Mutating a minibinder against a phage tail terminator-like protein

Our target was a phage tail terminator-like protein from Chromobacterium, possibly a single domain of it.

Target sequence: MAIRRALESRLLAWADARELPVAWEAVAFTPPAGAYLKVFLMPAEPVNMDLDSGIREYGLFQVSICTPSGVGPQQAESLADELRDVFAVDEVIGPVRISKTPYRSPGLPSDTHFIVPVTIRYSTI

Starting binder: HHHEELKEQAQELIEEFLQIIRERRNGEPEQDAEEFLQKFIPLLEEVPDDSELAQLLLQGIDILFMVIQFGQYESAEKQIEEILEELEREH

Structure prediction before any mutation:
């Protein structure tokens, strides 16, 4: 709960500044013709560190950058580079730290959008 | 070597995923895809960040998300087959 809220709130601040619609997980969304983001959070099974440290929670927060197909990859790649700064490694976001540099995957074509997944790995402090 | 054990585990997971994708054409929901993703995440944590294996695991995770979020089973099947071909070339 707190992890999802922290990560999504950080993303929302960045997306709103760029007027990018966000398809939040489990929320009805109609993809626009223009660029948008799609998010998915996958928590891994928790790991106990020790009695004093509590439980280590970690996982993946994926942000897929979807830009109109047929115009080349540059908008999606530029947004992906910005996301790497928003979720830079070692950044503290609420209860978590970004544990690795976000991974930008090769772009994936679709009928309407070119999709660039960005995988953000996190771990509790 | 621990690295070669991780590579074999990754290959087995990716082959299992291909079977899941092929079976999901028959209308099963994403439950197995999310459960399957749970197997990838711990493995990714054990692999060196800049390794070719880490990149292949991340590509597999992207394909899982593509199935879960976009329902693109044919594209996913094609891409997972390319990953398996790349893993085989390293042997």
């Amino acid at each position: 709960m707190a992890i999802r809220r922290a990560l999504e709130s950080r993303l929302l601040a960045w997306a709103d500044a760029r007027e990018l619609p966000v398809a939040w997980e489990a929320v009805a969304f109609t993809p626009p013709a223009g660029a948008y983001l799609k998010v998915f959070l996958m928590p891994a099974e928790p790991v106990n560190m020790d009695l004093d440290s509590g439980i280590r929670e970690y996982g993946l927060f994926q942000v897929s950058i979807c830009t109109p197909s047929g115009v080349g990859p540059q908008q999606a790649e530029s947004l992906a580079d910005e996301l790497r700064d928003v979720f830079a490694v070692d950044e503290v976001i609420g209860p978590v730290r970004i544990s690795k540099t976000p991974y930008r995957s090769p772009g994936l074509p679709s009928d309407t959008h070119f999709i660039v997944p960005v995988t953000i790995r996190y771990s509790t402090i | 070597h621990h690295h070669e054990e991780l590579k074999e585990q990754a290959q087995e997971l990716i082959e299992e995923f291909l079977q899941i994708i092929r079976e999901r054409r028959n209308g099963e929901p994403e439950q197995d895809a999310e459960e399957f993703l749970q197997k990838f995440i711990p493995l990714l944590e054990e692999v060196p960040d800049d390794s070719e294996l880490a990149q292949l695991l991340l590509q597999g995770i992207d394909i899982l998300f593509m199935v879960i979020q976009f329902g693109q089973y044919e594209s996913a099947e094609k891409q997972i087959e390319e990953i398996l071909e790349e893993l085989e070339r390293e042997h």

Every structure and every verdict on binding here came from computation, not from experiment.

We began with two mutations, aspartate 49 to serine and phenylalanine 65 to isoleucine. Together they were predicted to be harmless. Ser49 still touched the target's Lys100 but gave up the salt bridge. Ile65 kept the target's Phe40 and Gln62 and lost its Leu60, while the binder's Gln69 gained a hydrogen bond to the backbone of target Val39. Losses and gains may have cancelled, and we stayed with the starting design as the parent sequence.

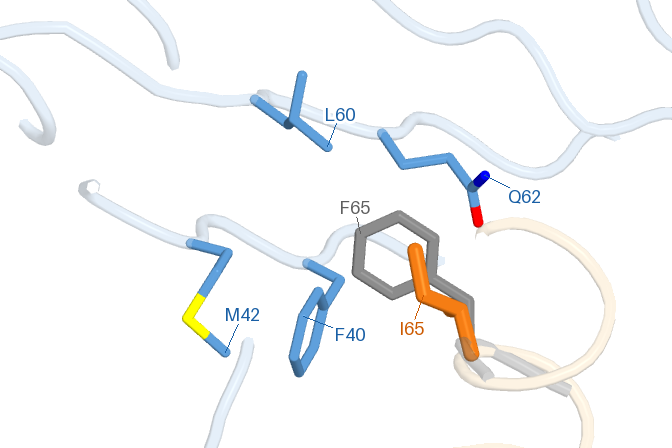
Phenylalanine 65 to isoleucine near target Phe40, Met42, Leu60 and Gln62, with the old side chain gray, the new one orange and the target blue. These views use one predicted model apiece and draw its polar contacts as dashes; the description keeps to bonds found in a majority of the models.

Round two changed glutamate 34 to glutamine, and predicted binding held steady. Both side chains lay against the target's Phe40 and Met42, which suggested that this nonpolar patch had little use for the charge. The mutation was not kept.

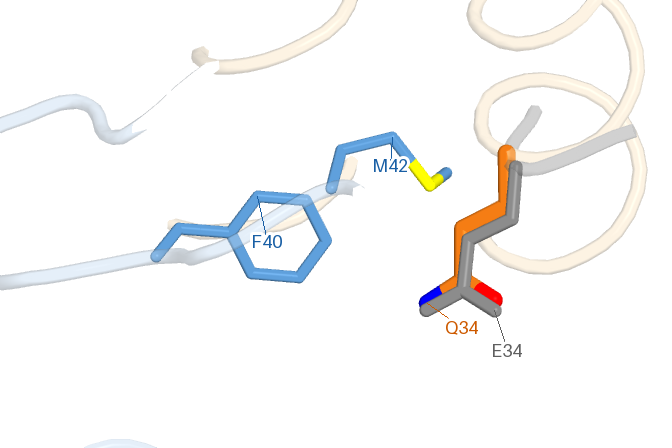
Glutamate 34 to glutamine, beside target Phe40 and Met42.

Next came isoleucine 61 to valine, which left the modelled interaction about the same. Valine, one carbon smaller, still reached the target's Leu60 from the binder's third helix. We retained isoleucine.

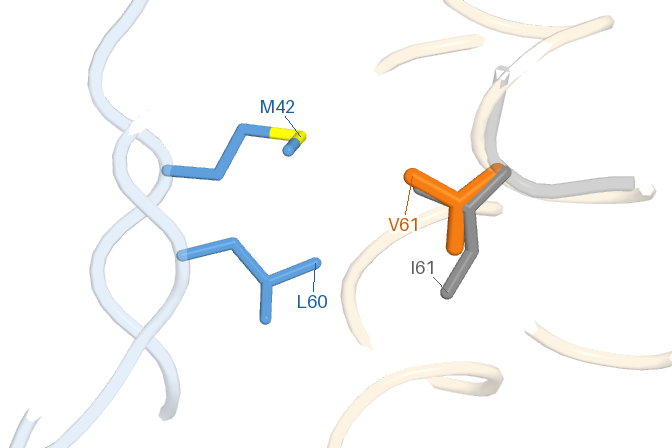
Isoleucine 61 to valine, with target Met42 and Leu60.

Round four paired phenylalanine 65 to isoleucine with glutamine 72 to isoleucine. Predicted binding was far stronger, and this became the parent sequence. In a binder loop, Gln72 had only grazed the target's Pro109, Ser110 and Ile115, whereas Ile72 settled against its Leu108 and Ser110. Ile65 again held target Phe40 and Gln62, and the binder's Gln55 and Gln59 picked up target Tyr103, the latter by a hydrogen bond. Covering an exposed leucine with a hydrophobic side chain was a plausible source of the gain, especially as Ile65 had brought none in its earlier pairing. But Ile72 was never tested alone, so the credit belonged to the pair.

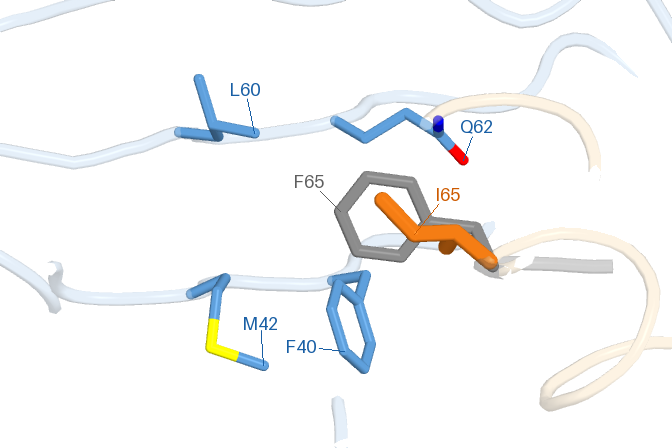
Phenylalanine 65 to isoleucine, among target Phe40, Met42, Leu60 and Gln62.

In round five we tried leucine 58 to lysine with isoleucine 65 to tyrosine. This design was predicted to bind far worse, and we dropped it. Lys58 still lay on the target's Tyr103, and Tyr65 even added hydrogen bonds to the target's Ser64 and the backbone of its Lys38. Meanwhile, the binder's Asp49 swapped target Lys100 for Arg121, and its Gln55 left Tyr103. Partly burying a charge or a hydroxyl could have cost more than the new bonds repaid, though we could not separate the two mutations.

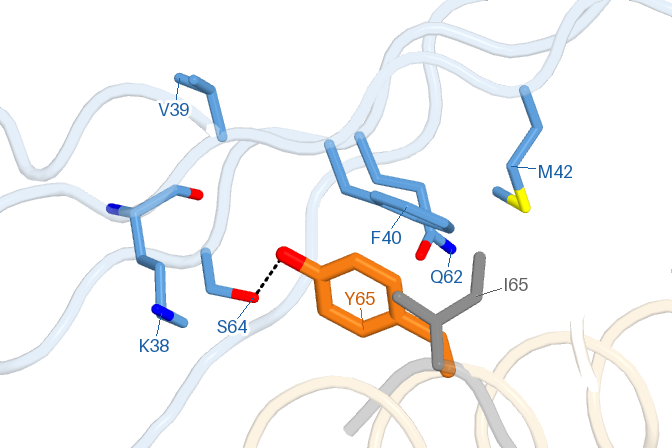
Isoleucine 65 to tyrosine, with target Lys38, Val39, Phe40, Met42, Gln62 and Ser64.

Round six, glutamine 79 to arginine, was predicted to be helpful and was carried forward. On the binder's fourth helix, glutamine had rested against the target's Leu108, yet in this model arginine had no lasting partner on the target. The contacts did not explain the gain.

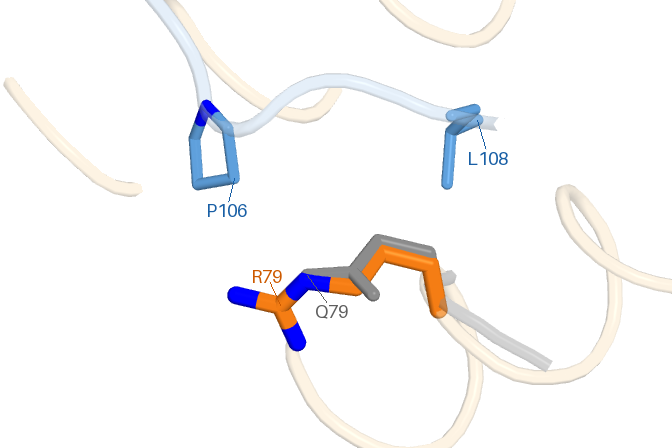
Glutamine 79 to arginine, near target Pro106 and Leu108.

We then changed lysine 39 to aspartate, and predicted binding hardly moved. Neither side chain, on the binder's second helix, engaged the target consistently, which probably explained why reversing the charge mattered so little. Lysine stayed.

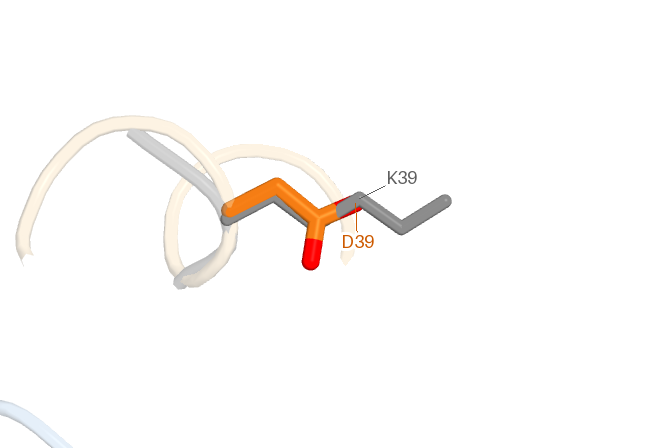
Lysine 39 to aspartate, with no target residue close enough to draw.

With aspartate 62 to alanine in round eight, the modelled interaction got stronger, giving us a new parent sequence. From the third helix, aspartate had hydrogen-bonded to the target's Gln62, Ser105 and Thr119. Alanine offered only a backbone hydrogen bond to that glutamine, but kept the packing against target Pro117. The binder's Leu58 now reached target Thr119, while its Glu45 lost a salt bridge to target Arg56. Stripping water from a carboxylate is expensive, and these neutral partners may not have covered the cost.

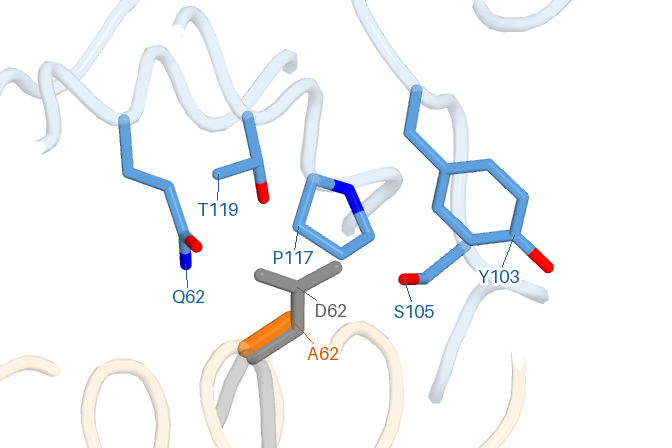
Aspartate 62 to alanine, facing target Gln62, Tyr103, Ser105, Pro117 and Thr119.

Round nine took glutamine 38 to asparagine, a mutation predicted to be harmless but not adopted. Glutamine had hydrogen-bonded to the backbone of the target's Pro43 and Glu45, and the shorter asparagine merely touched the latter. Apparently those bonds added little net benefit.

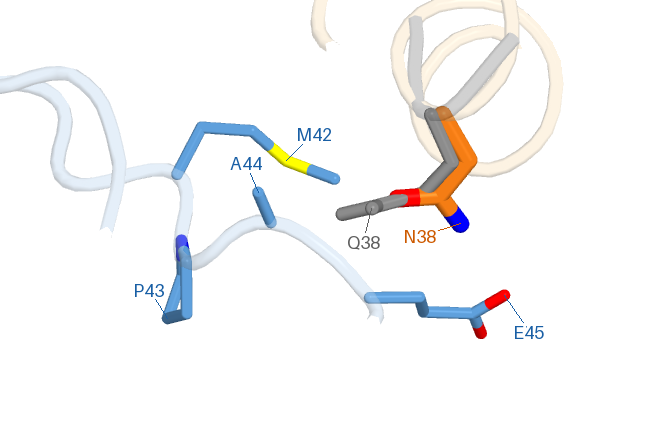
Glutamine 38 to asparagine, alongside target Met42, Pro43, Ala44 and Glu45.

For isoleucine 68 to methionine, predicted binding was essentially unchanged. The longer, more flexible methionine reached the target's Phe40, which isoleucine no longer touched steadily. Several binder residues already covered that ring, perhaps leaving little to gain, and we kept isoleucine.

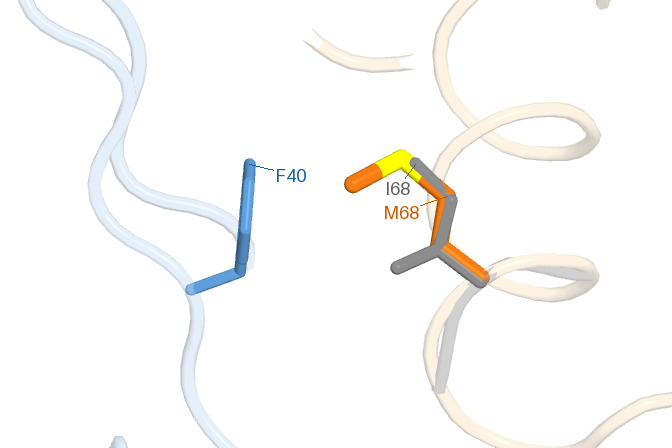
Isoleucine 68 to methionine, next to target Phe40.

Round eleven changed serine 75 to valine, and the design was predicted to bind about as well as the parent sequence. Valine kept serine's contact with the target's Pro109 and added its Leu108. Any hydrophobic gain may have been offset by valine's poor fit in helices. Serine remained.

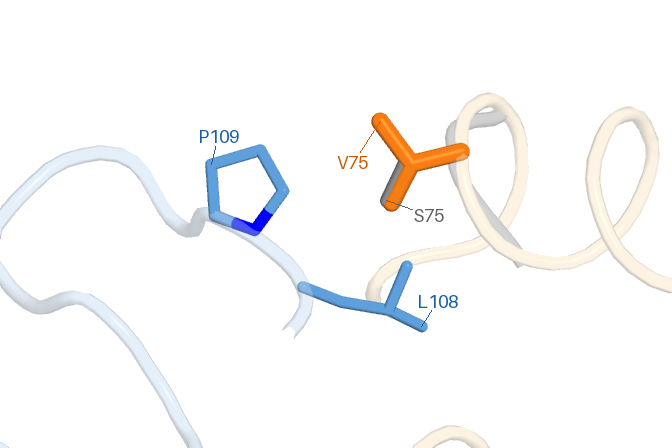
Serine 75 to valine, by target Leu108 and Pro109.

Glutamine 55 to arginine followed, with no real effect on the modelled interaction. Each leaned on the target's Tyr103. Arginine can interact favorably with an aromatic ring, but it showed no advantage here and was set aside.

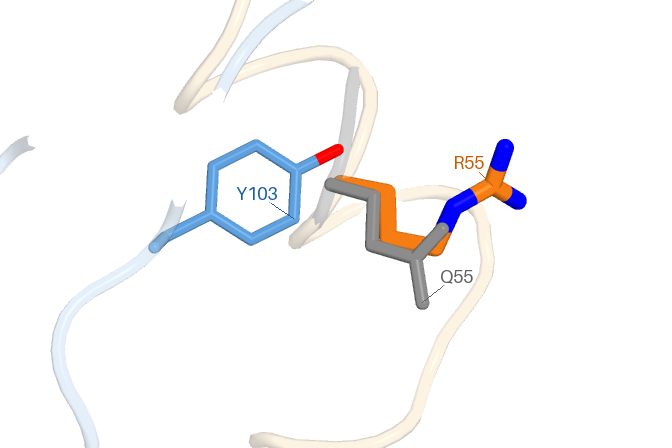
Glutamine 55 to arginine, against target Tyr103.

Round thirteen combined proline 42 to histidine with glutamate 45 to aspartate. The pair was predicted to be neutral and was not retained. Proline had only brushed the target's Tyr58, while histidine touched target Glu45 and Val47 and hydrogen-bonded to that glutamate's backbone. The binder's Asp45 stayed on Tyr58, but its salt bridge went to target Arg56 in place of Arg121. The contacts were rearranged without evident profit.

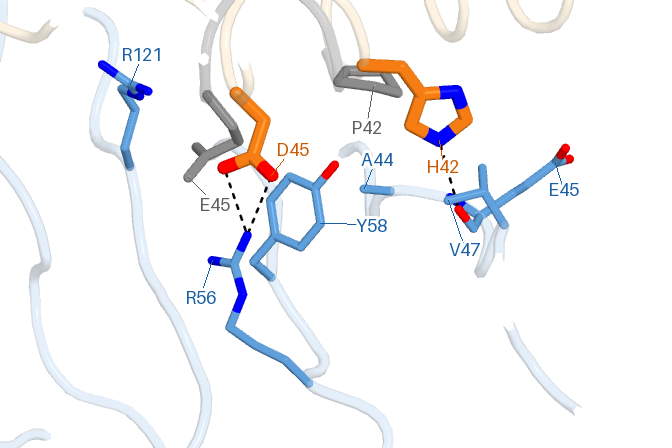
Proline 42 to histidine and glutamate 45 to aspartate, with target Ala44, Glu45, Val47, Arg56, Tyr58 and Arg121.

Round fourteen tested glutamate 45 to aspartate alone, and predicted binding stayed level. The shorter acid preserved the salt bridge to the target's Arg121 but lost the packing on its Tyr58. Either acid seemed able to serve these arginines, and glutamate stayed.

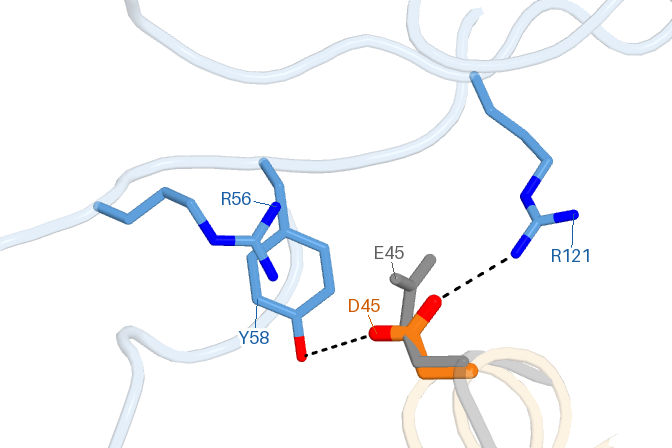
Glutamate 45 to aspartate, near target Arg56, Tyr58 and Arg121.

When we changed glutamate 34 to lysine, the modelled interaction was much as before. Lysine kept the target's Phe40 and lost its Met42, while the binder's Ile68 regained Phe40. Acid, amide and base had now fared alike, suggesting that charge mattered little here. The parent sequence stood.

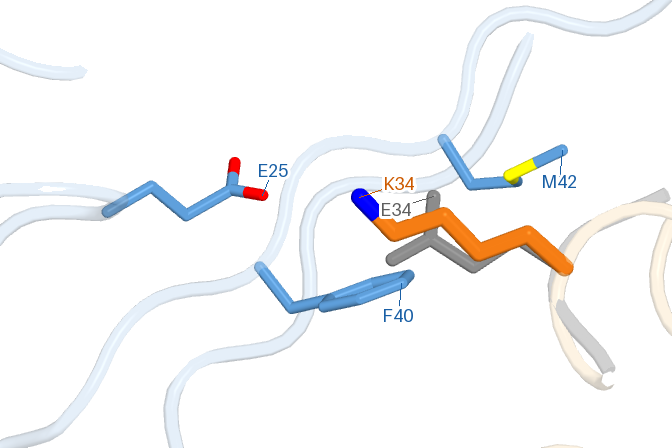
Glutamate 34 to lysine, with target Glu25, Phe40 and Met42.

Round sixteen, isoleucine 63 to valine, was predicted to be harmless. Both side chains only skimmed the target's Leu108, so there was presumably little to lose. We did not keep it.

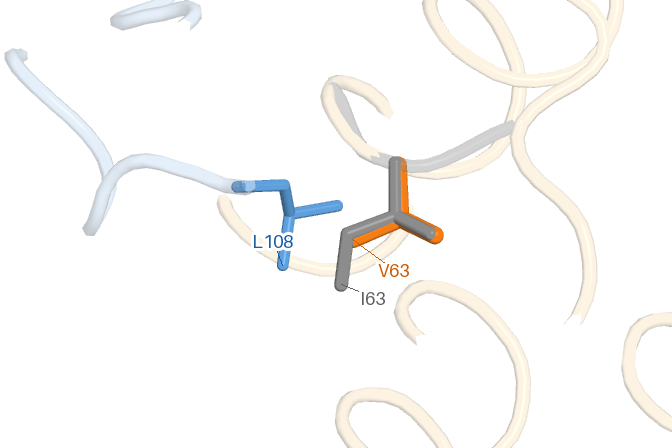
Isoleucine 63 to valine, near target Leu108.

The best design was therefore the one from round eight, carrying Ala62, Ile65, Ile72 and Arg79. It was predicted to bind far better than the starting design, with a confidently modelled interface in which Arg79 did touch the target's Leu108.

Final binder: HHHEELKEQAQELIEEFLQIIRERRNGEPEQDAEEFLQKFIPLLEEVPDDSELAQLLLQGIAILIMVIQFGIYESAEKRIEEILEELEREH

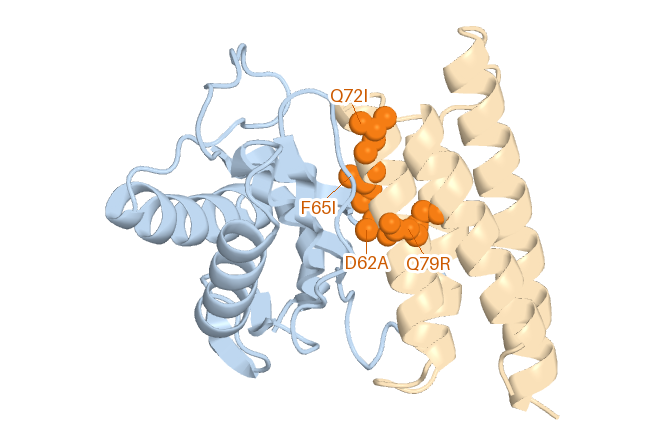
The final complex, with the target pale blue, the binder pale orange and side chains that differ from the start as orange spheres.

So what did this target want? The predictions favored largely hydrophobic cover for its strands. The binder's Leu37, Ile41, Ile61 and Ile65 shared the patch formed by target Phe40, Met42 and Leu60, with Leu58 on target Tyr103 and Met66 and Phe70 around target Ile115. Several of these were never varied, so their role rested on contacts alone. Around them, binder Gln59 and Gln69 supplied hydrogen bonds, and acids at 45 and 49 met target Arg121 and Lys100.

The predicted gains came from isoleucine at binder position 72, against the target's Leu108 loop, together with isoleucine at 65; from a small, uncharged alanine at 62; and, for unclear reasons, from arginine at 79. Positions 34, 38, 39, 55, 61, 63, 68 and 75 tolerated what we tried. The predictions argued against aspartate at 62, against combining lysine at 58 with tyrosine at 65, and against assuming that more hydrogen bonds would make a better binder.